A tyrosine stood on a strand of the target just past a short loop, offering both a broad aromatic face and a backbone able to form hydrogen bonds. The target was a putative pyridoxamine 5'-phosphate oxidase domain protein from Paracoccaceae, and its partner was a minibinder of 69 residues.

Target sequence: MPPSLVRFLSRPVMIILGSVDATARPEIARAVGASVDPQTGVIELVVSRWQWPATIANIGASGRIAATFSRPADYETYQIKGRATWREAGAADHEIARAYCRDMLAALMELGMAPGLIAHWQSDRDLVVISLTPDQVFIQTPGPMAGQRIGGTA

Starting binder: MRVIDLRNEEDVEALVRFFITFVGGAYPPSENSEIAKFIRKKLRKRTSPLIRFLDELFDLLQEVVKEEN

Backbone model:
Amino acid sequence: MPPSLVRFLSRPVMIILGSVDATARPEIARAVGASVDPQTGVIELVVSRWQWPATIANIGASGRIAATFSRPADYETYQIKGRATWREAGAADHEIARAYCRDMLAALMELGMAPGLIAHWQSDRDLVVISLTPDQVFIQTPGPMAGQRIGGTA
Amino acid sequence: MRVIDLRNEEDVEALVRFFITFVGGAYPPSENSEIAKFIRKKLRKRTSPLIRFLDELFDLLQEVVKEEN
């Protein structure tokens, strides 16, 4: 994992998860927290299973997820695909989600977004943690480089 | 802060490519032009040509995903 990407992921960025079911129908969700182990590159994503049960079911069945991380101010975006498992959230994971939601709200309010605009997808009910082991990284910033694969584990 | 302007053809095409990355793996490649038309249709329905916040994009993407299911 490039250090610049680790720094990007440690900031309050939008997190959109993509998965498919057994018939290849897509599902999307929002995560409400993220952390990156800089040594292994494993990304932990805090997600409400209450709000996004189909996404959690898809991960259980397929073992794969795509995570898209976008910076709200300028739409700098990376998509990271890989193997995924999930577990129940503990107290430390709930604190990660609270800090993320607080920091994201502050960042979006500084950009002029009304607080109620994002509240409907920031549930903390029935949190789980997705462990994503990256195997592909793409630039998805809107523009000519969108879809370009960059360094990954291959 | 960057603002996506749907009156700008480069912005529209970049956004279409971005949306396809979420759904394109779920459809055969032969359907990419149809998926792109659907996404453009959703973008044209907006009352504002300006997209200032990514939460607006998530709502549009969610609509694309739900209508294909």

All structures, and all verdicts on whether binding rose, fell or held, came from computation rather than measurement. Below, numbered positions belong to the binder, while residues named by letter and number, such as that tyrosine, Y75, belong to the target.

The starting binder, which served as the initial lead, had no reliable placement on the target. The first mutant made three loop replacements: T to R at position 47, R to I at position 52 and F to K at position 53. The predicted effect on affinity was detrimental. This mutant also lacked a dependable pose, so contacts could not explain the result.

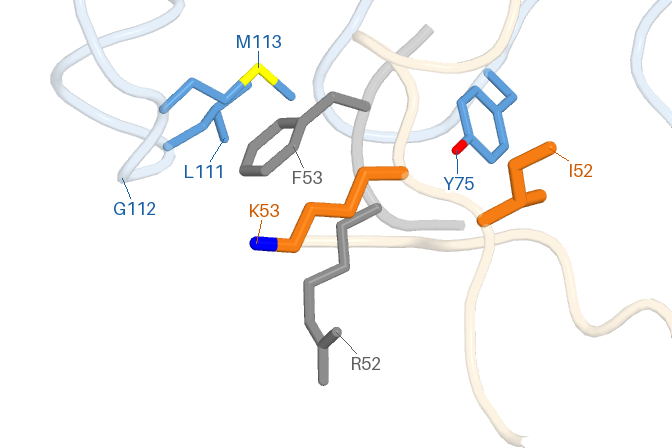
F to K at position 53 and R to I at position 52 near target Y75, L111, G112 and M113, with old side chains gray, new ones orange and target residues blue. In every panel, a dashed line is a polar contact in that particular model; the description keeps to bonds found in a majority of the models.

Again from the unplaced starting binder, the next mutant combined I to L at loop position 4, F to V at position 22 in helix 1 and L to A at position 54 in helix 3. In simulations it was predicted to bind more favorably, and it became the current lead. The leucine rested on Y75 and the valine on T68, while the alanine met M14 and Y75 and made a backbone hydrogen bond with P72. Together they probably let the binder settle against the strands.

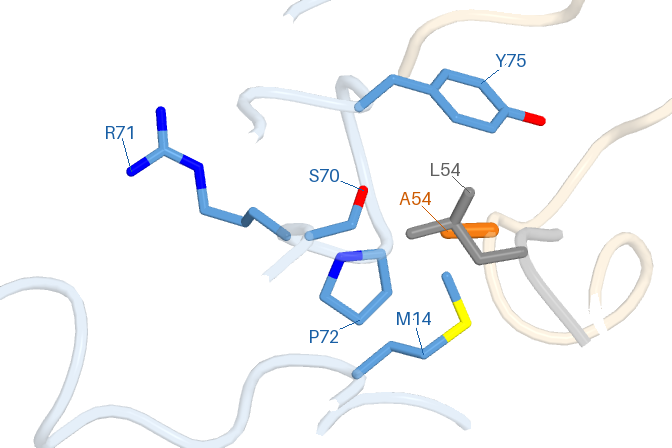
L to A at position 54, with target M14, S70, P72 and Y75.

M to H at position 1 replaced a residue touching L111, and F to W at position 18 one touching T77. They came with A to P at position 26, which had no lasting contact, and Y to Q at position 27, which grazed A24. Modelled association seemed to improve, and all four were carried forward. The tryptophan reached M14, T77 and P142 and hydrogen-bonded to T77, the histidine lay on A73, the proline brushed the strands, and the glutamine was free. A larger ring with a hydrogen bond donor plausibly helped, although it was not tested alone.

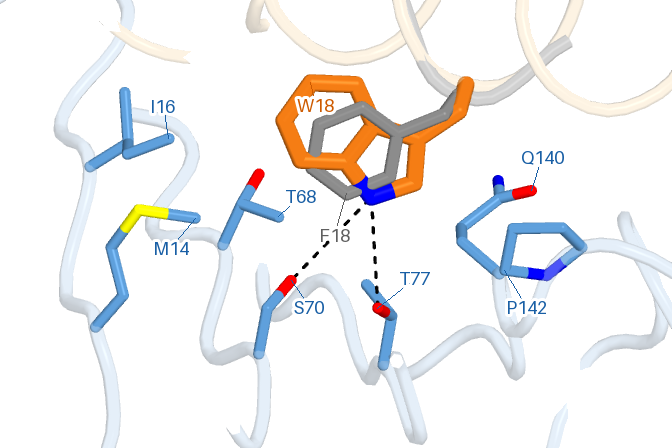
F to W at position 18, with target M14, T77 and P142.

The following mutant had H to Q at position 1, R to L at position 17, F to M at position 53 and D to R at position 59. The histidine had touched A73, and the phenylalanine had lain against L111 and M113 while its backbone bonded to Y75; the other two had no stable partners. The expected effect on affinity was strongly detrimental, and no convincing pose remained. Losing the ring from that nonpolar patch was one possible cause.

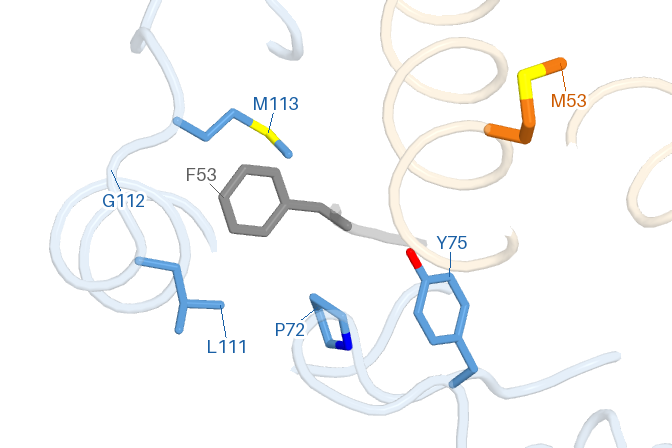
F to M at position 53, overlaid on the earlier pose, with target Y75, L111 and M113.

T to A at position 21 altered a helix 1 residue that touched Q140 and bonded through its backbone to Q79. Its companion, P to D at loop position 28, altered one that skimmed K81. The mutant was predicted to bind far more favorably and became the current lead. The alanine kept the Q79 bond but left Q140, and the aspartate still only skimmed K81. Nearby, position 26 gained S19, while position 27 gained V20 and a backbone bond to K81. Alanine's preference for helices, or a loop freed from proline, may have allowed this closer fit.

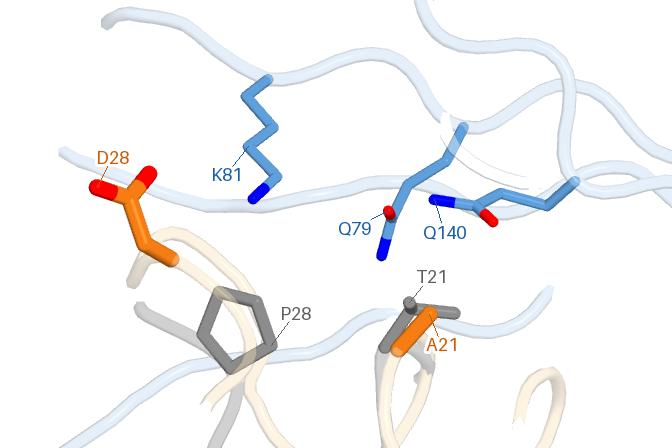
T to A at position 21 and P to D at position 28, with target Q79, K81 and Q140.

Next came G to D at position 24, Q to E at position 27, A to F at position 54 and E to A at position 68. The old residues had, respectively, grazed V20, engaged V20 and K81, rested on P72 and Y75, and touched P26. Predicted association seemed to hold, and the current lead was retained. The phenylalanine spread over M14, I16, S70 and Y75 but lacked the backbone bond to P72. Position 27 kept its contacts, while those of positions 24 and 68 faded. Gains and losses apparently balanced.

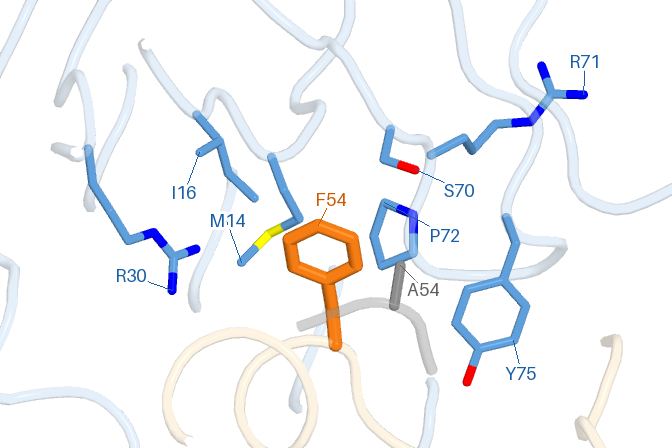
A to F at position 54, with target M14, I16, S70, P72 and Y75.

F to Q at position 53 was paired with L to K at position 57 in helix 3. The phenylalanine had covered L111, G112 and M113, and the leucine had leaned on Y75. The computed effect on affinity was severely detrimental, leaving no trustworthy pose. Polar side chains were probably poor substitutes on these nonpolar surfaces.

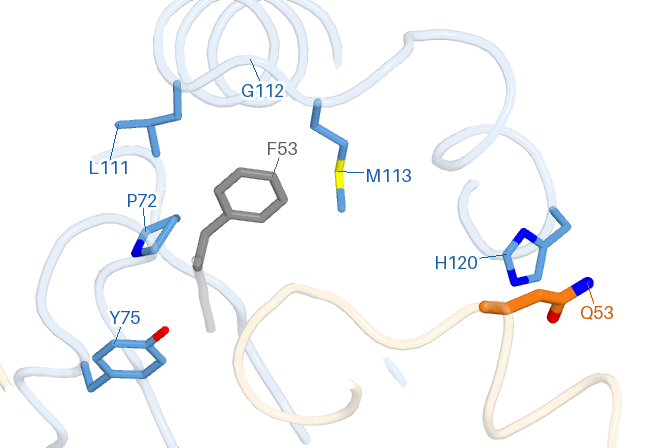
F to Q at position 53, overlaid on the earlier pose, with target Y75, L111, G112 and M113.

Another mutant joined H to L at position 1, beside A73, with L to H at position 61, where helix 3 met I16 and I28. In simulations it was predicted to bind much less favorably than the current lead and could not be placed reliably. A polar imidazole may have suited the two isoleucines badly, though the terminal replacement could also have contributed.

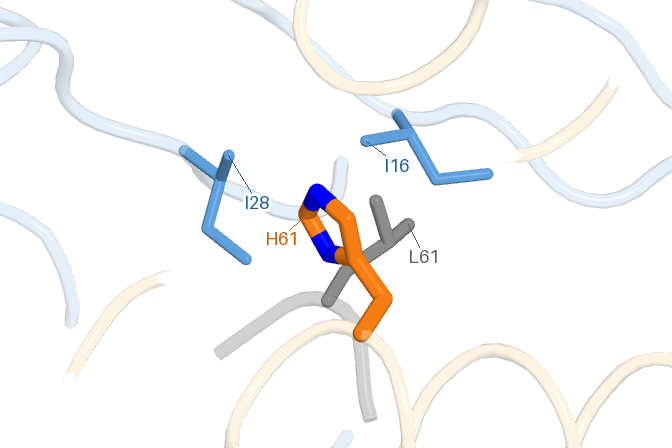
L to H at position 61, with target I16 and I28.

In helix 1, A to D at position 14 changed a residue touching P142, and R to K at position 17 changed one grazing A146. Modelled association seemed to improve, making this the current lead. Both new residues kept the same partners, so the contacts did not account for the gain.

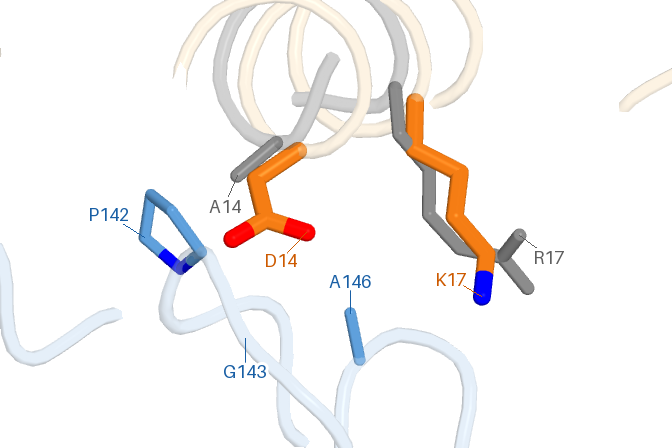
A to D at position 14 and R to K at position 17, with target P142, G143 and A146.

R to I at position 52 was then combined with Q to K at position 62. The arginine had lightly touched P72 and Y75, and the glutamine I28, W52 and W121. The predicted effect on affinity was strongly detrimental. The lysine lay on I28 and the isoleucine's backbone bonded to Y75, but position 53 lost its bond to Y75, position 54 its bond to P72, and position 57 its Y75 contact. The loop seemed to have shifted, at a cost that new contacts with M14 and W121 did not repay.

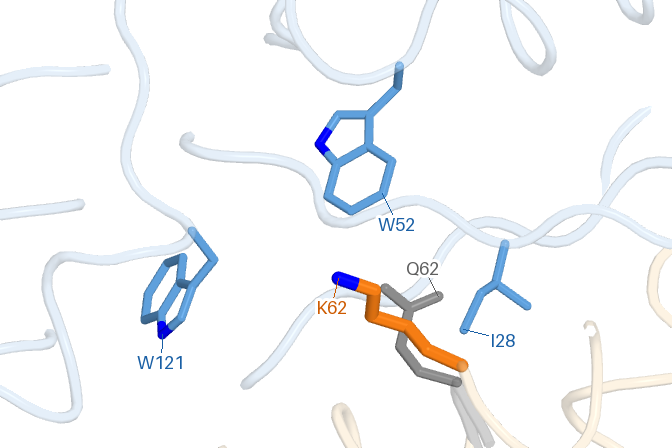
Q to K at position 62, with target I28, W52 and W121.

A further mutant carried H to L at position 1, D to H at position 14, I to E at position 51 and F to V at position 53. The old side chains had rested on A73, P142, Y75 and the patch around M113, respectively. Its modelled binding was far less favorable. The leucine moved to E76 and the new histidine bonded to the G143 backbone. However, the glutamate left Y75, the valine kept only its backbone bond, and position 2 released A73, D74 and Y75. Losses on several sides of the tyrosine likely outweighed the gains.

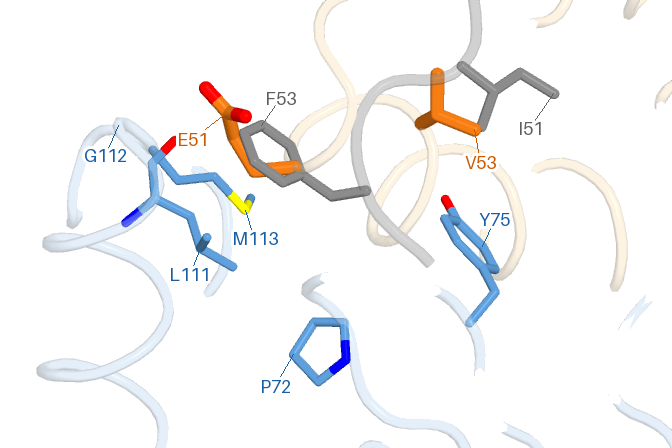
F to V at position 53 and I to E at position 51, with target Y75, L111, G112 and M113.

S to P at position 33 in helix 2 and S to G at loop position 48, both without regular target contacts, accompanied R to I at position 52, which skimmed P72 and Y75. Computed association seemed to deteriorate. The isoleucine now lay on Y75 and position 55 reached L117 and I118, but positions 51 and 53 lost their backbone bonds to Y75. Once more, a rearranged loop was the likely cost.

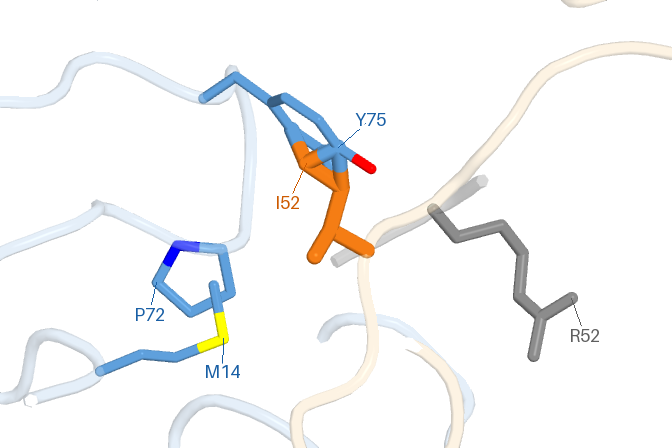
R to I at position 52, with the old binder overlaid on the new pose, near target M14, P72 and Y75.

D to N at position 14, against P142, came with A to G at position 54, which touched Y75 and both touched and bonded to P72. The expected effect on affinity was detrimental. The asparagine met P142 and G143, whereas the glycine merely brushed M14. Glycine offers no side chain and tends to loosen helices, which may explain why it fared worse than the earlier phenylalanine.

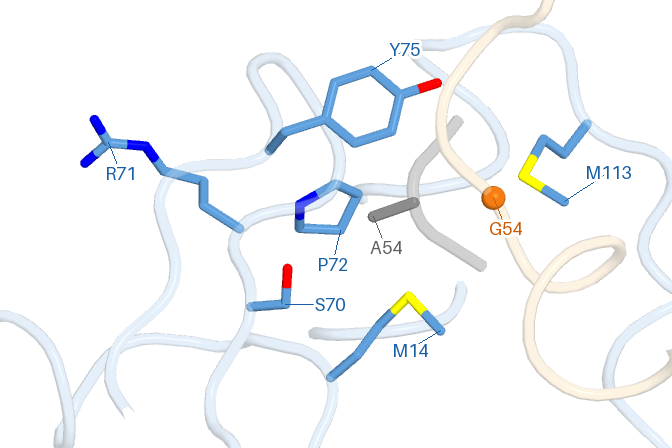
A to G at position 54, with target M14, P72 and Y75.

The next set was P to K at position 26, F to L at position 53, L to I at position 57 and V to G at position 65. The proline had touched S19 and I65, the phenylalanine L111 through M113, the leucine Y75, and the valine P26 and I28. The mutant was expected to bind much less favorably and had no credible pose. Disturbing several nonpolar contacts together was probably too much.

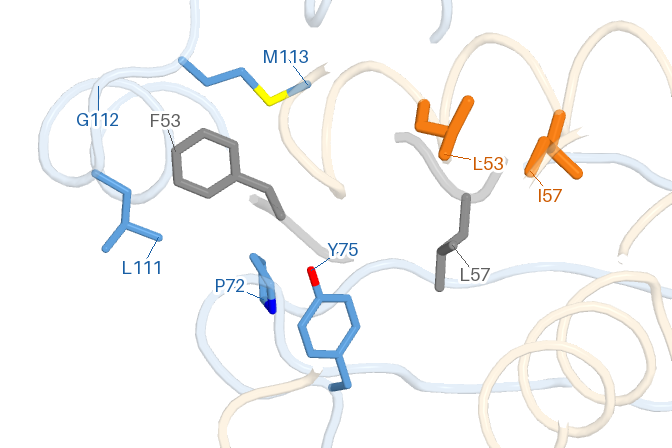
F to L at position 53 and L to I at position 57, overlaid on the earlier pose, with target Y75, L111 and M113.

Q to T at position 27, which engaged V20 and K81, was tried with F to W at position 53, on the M113 patch, and D to I at position 59, which grazed W121. Predicted association seemed to deteriorate sharply. The tryptophan preserved the phenylalanine's contacts, but the threonine lost V20 and the K81 bond, and the isoleucine had no partner. The damage may therefore have arisen at position 27, although the bulkier ring could not be excluded.

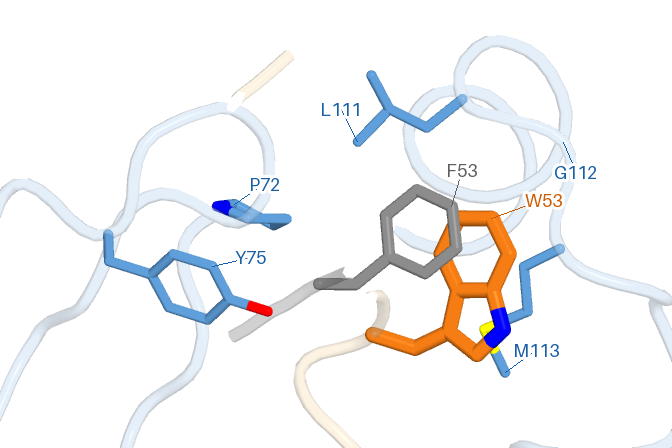
F to W at position 53, with target Y75, L111, G112 and M113.

K to E at position 45, a helix 2 residue without a steady partner, was combined with D to E at position 55. That aspartate had formed a salt bridge with R30 amid M14, L108 and M113. The computed effect on affinity was strongly detrimental. The glutamate at position 55 kept the bridge but now lay against M113, I118 and W121, while position 1 lost A73, position 2 lost Y75 and position 54 lost its P72 bond. The extra methylene may have displaced the binder.

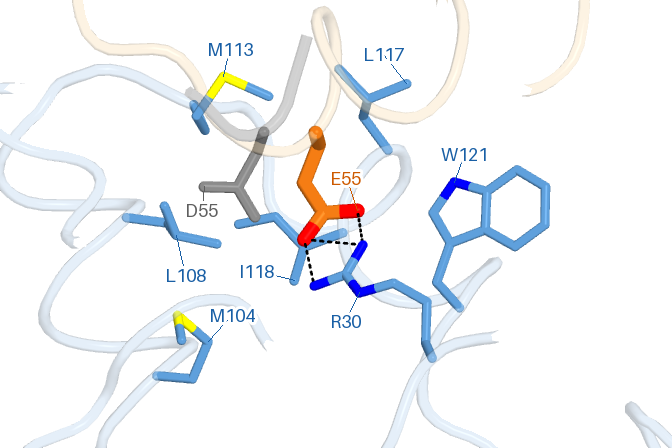
D to E at position 55, with target R30, L108, M113, I118 and W121.

D to E at position 55, the partner of R30, was also tried with R to N at position 7, in a loop with no sustained contact. In simulations this mutant was predicted to bind far less favorably. The glutamate touched M113 and W121 without the salt bridge, position 54 lost its packing against P72, and position 69 lost its bond to P26. Two large losses sharing one replacement suggested that side chain length mattered here as well as charge.

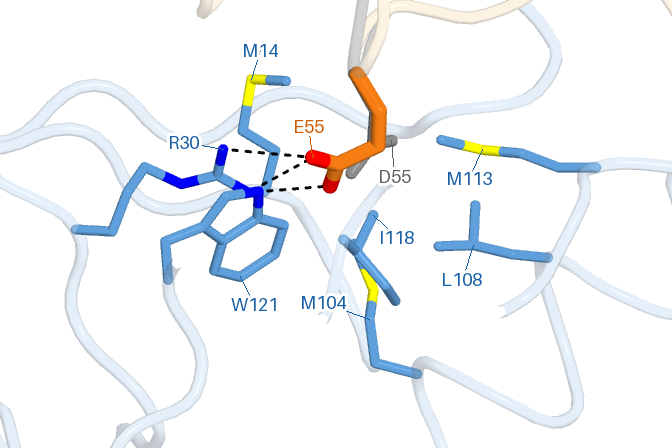
D to E at position 55, with target M14, R30, M113 and W121.

The best design was thus the lead that acquired aspartate at position 14 and lysine at position 17, on top of the replacements kept at positions 1, 4, 18, 21, 22, 26, 27, 28 and 54. It had a confidently modelled interface and was predicted to bind far better than the starting binder.

Final binder: HRVLDLRNEEDVEDLVKWFIAVVGGPQDPSENSEIAKFIRKKLRKRTSPLIRFADELFDLLQEVVKEEN

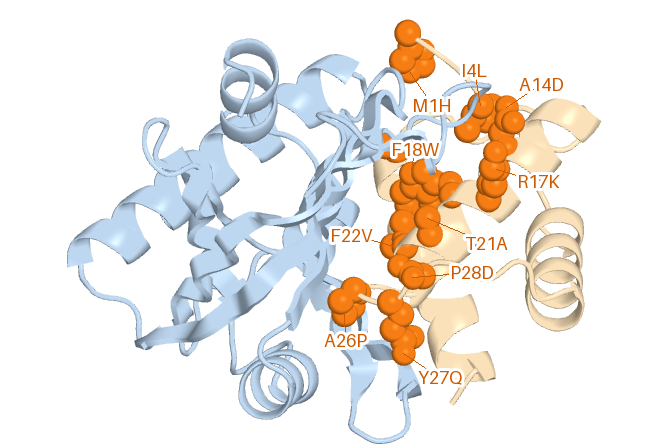
The whole final complex, with the target pale blue, the binder pale orange and side chains that differ from the start as orange spheres.

Overall, the predictions favored a binder that surrounded Y75 with nonpolar side chains at positions 4, 51, 54 and 57, secured by backbone bonds from positions 2, 51, 53 and 54. They favored phenylalanine at position 53 against L111 and M113, and a short acidic residue at position 55 facing R30. In the preferred model, phenylalanine at position 58, leucine at 61 and valine at 65 covered the surface around I16 and I28. Tryptophan at position 18 met T77 and P142, while alanine at 21, valine at 22, proline at 26 and glutamine at 27 lay along the strands, with backbone bonds to Q79 and K81.

Because replacements always came in groups, individual preferences remained inferences. With that caution, the predictions argued against polar residues at positions 51, 57 and 61, isoleucine at 52, giving up the phenylalanine at 53, glycine at 54, glutamate at 55, and any change that pulled the binder's backbone away from P72, Y75 or K81.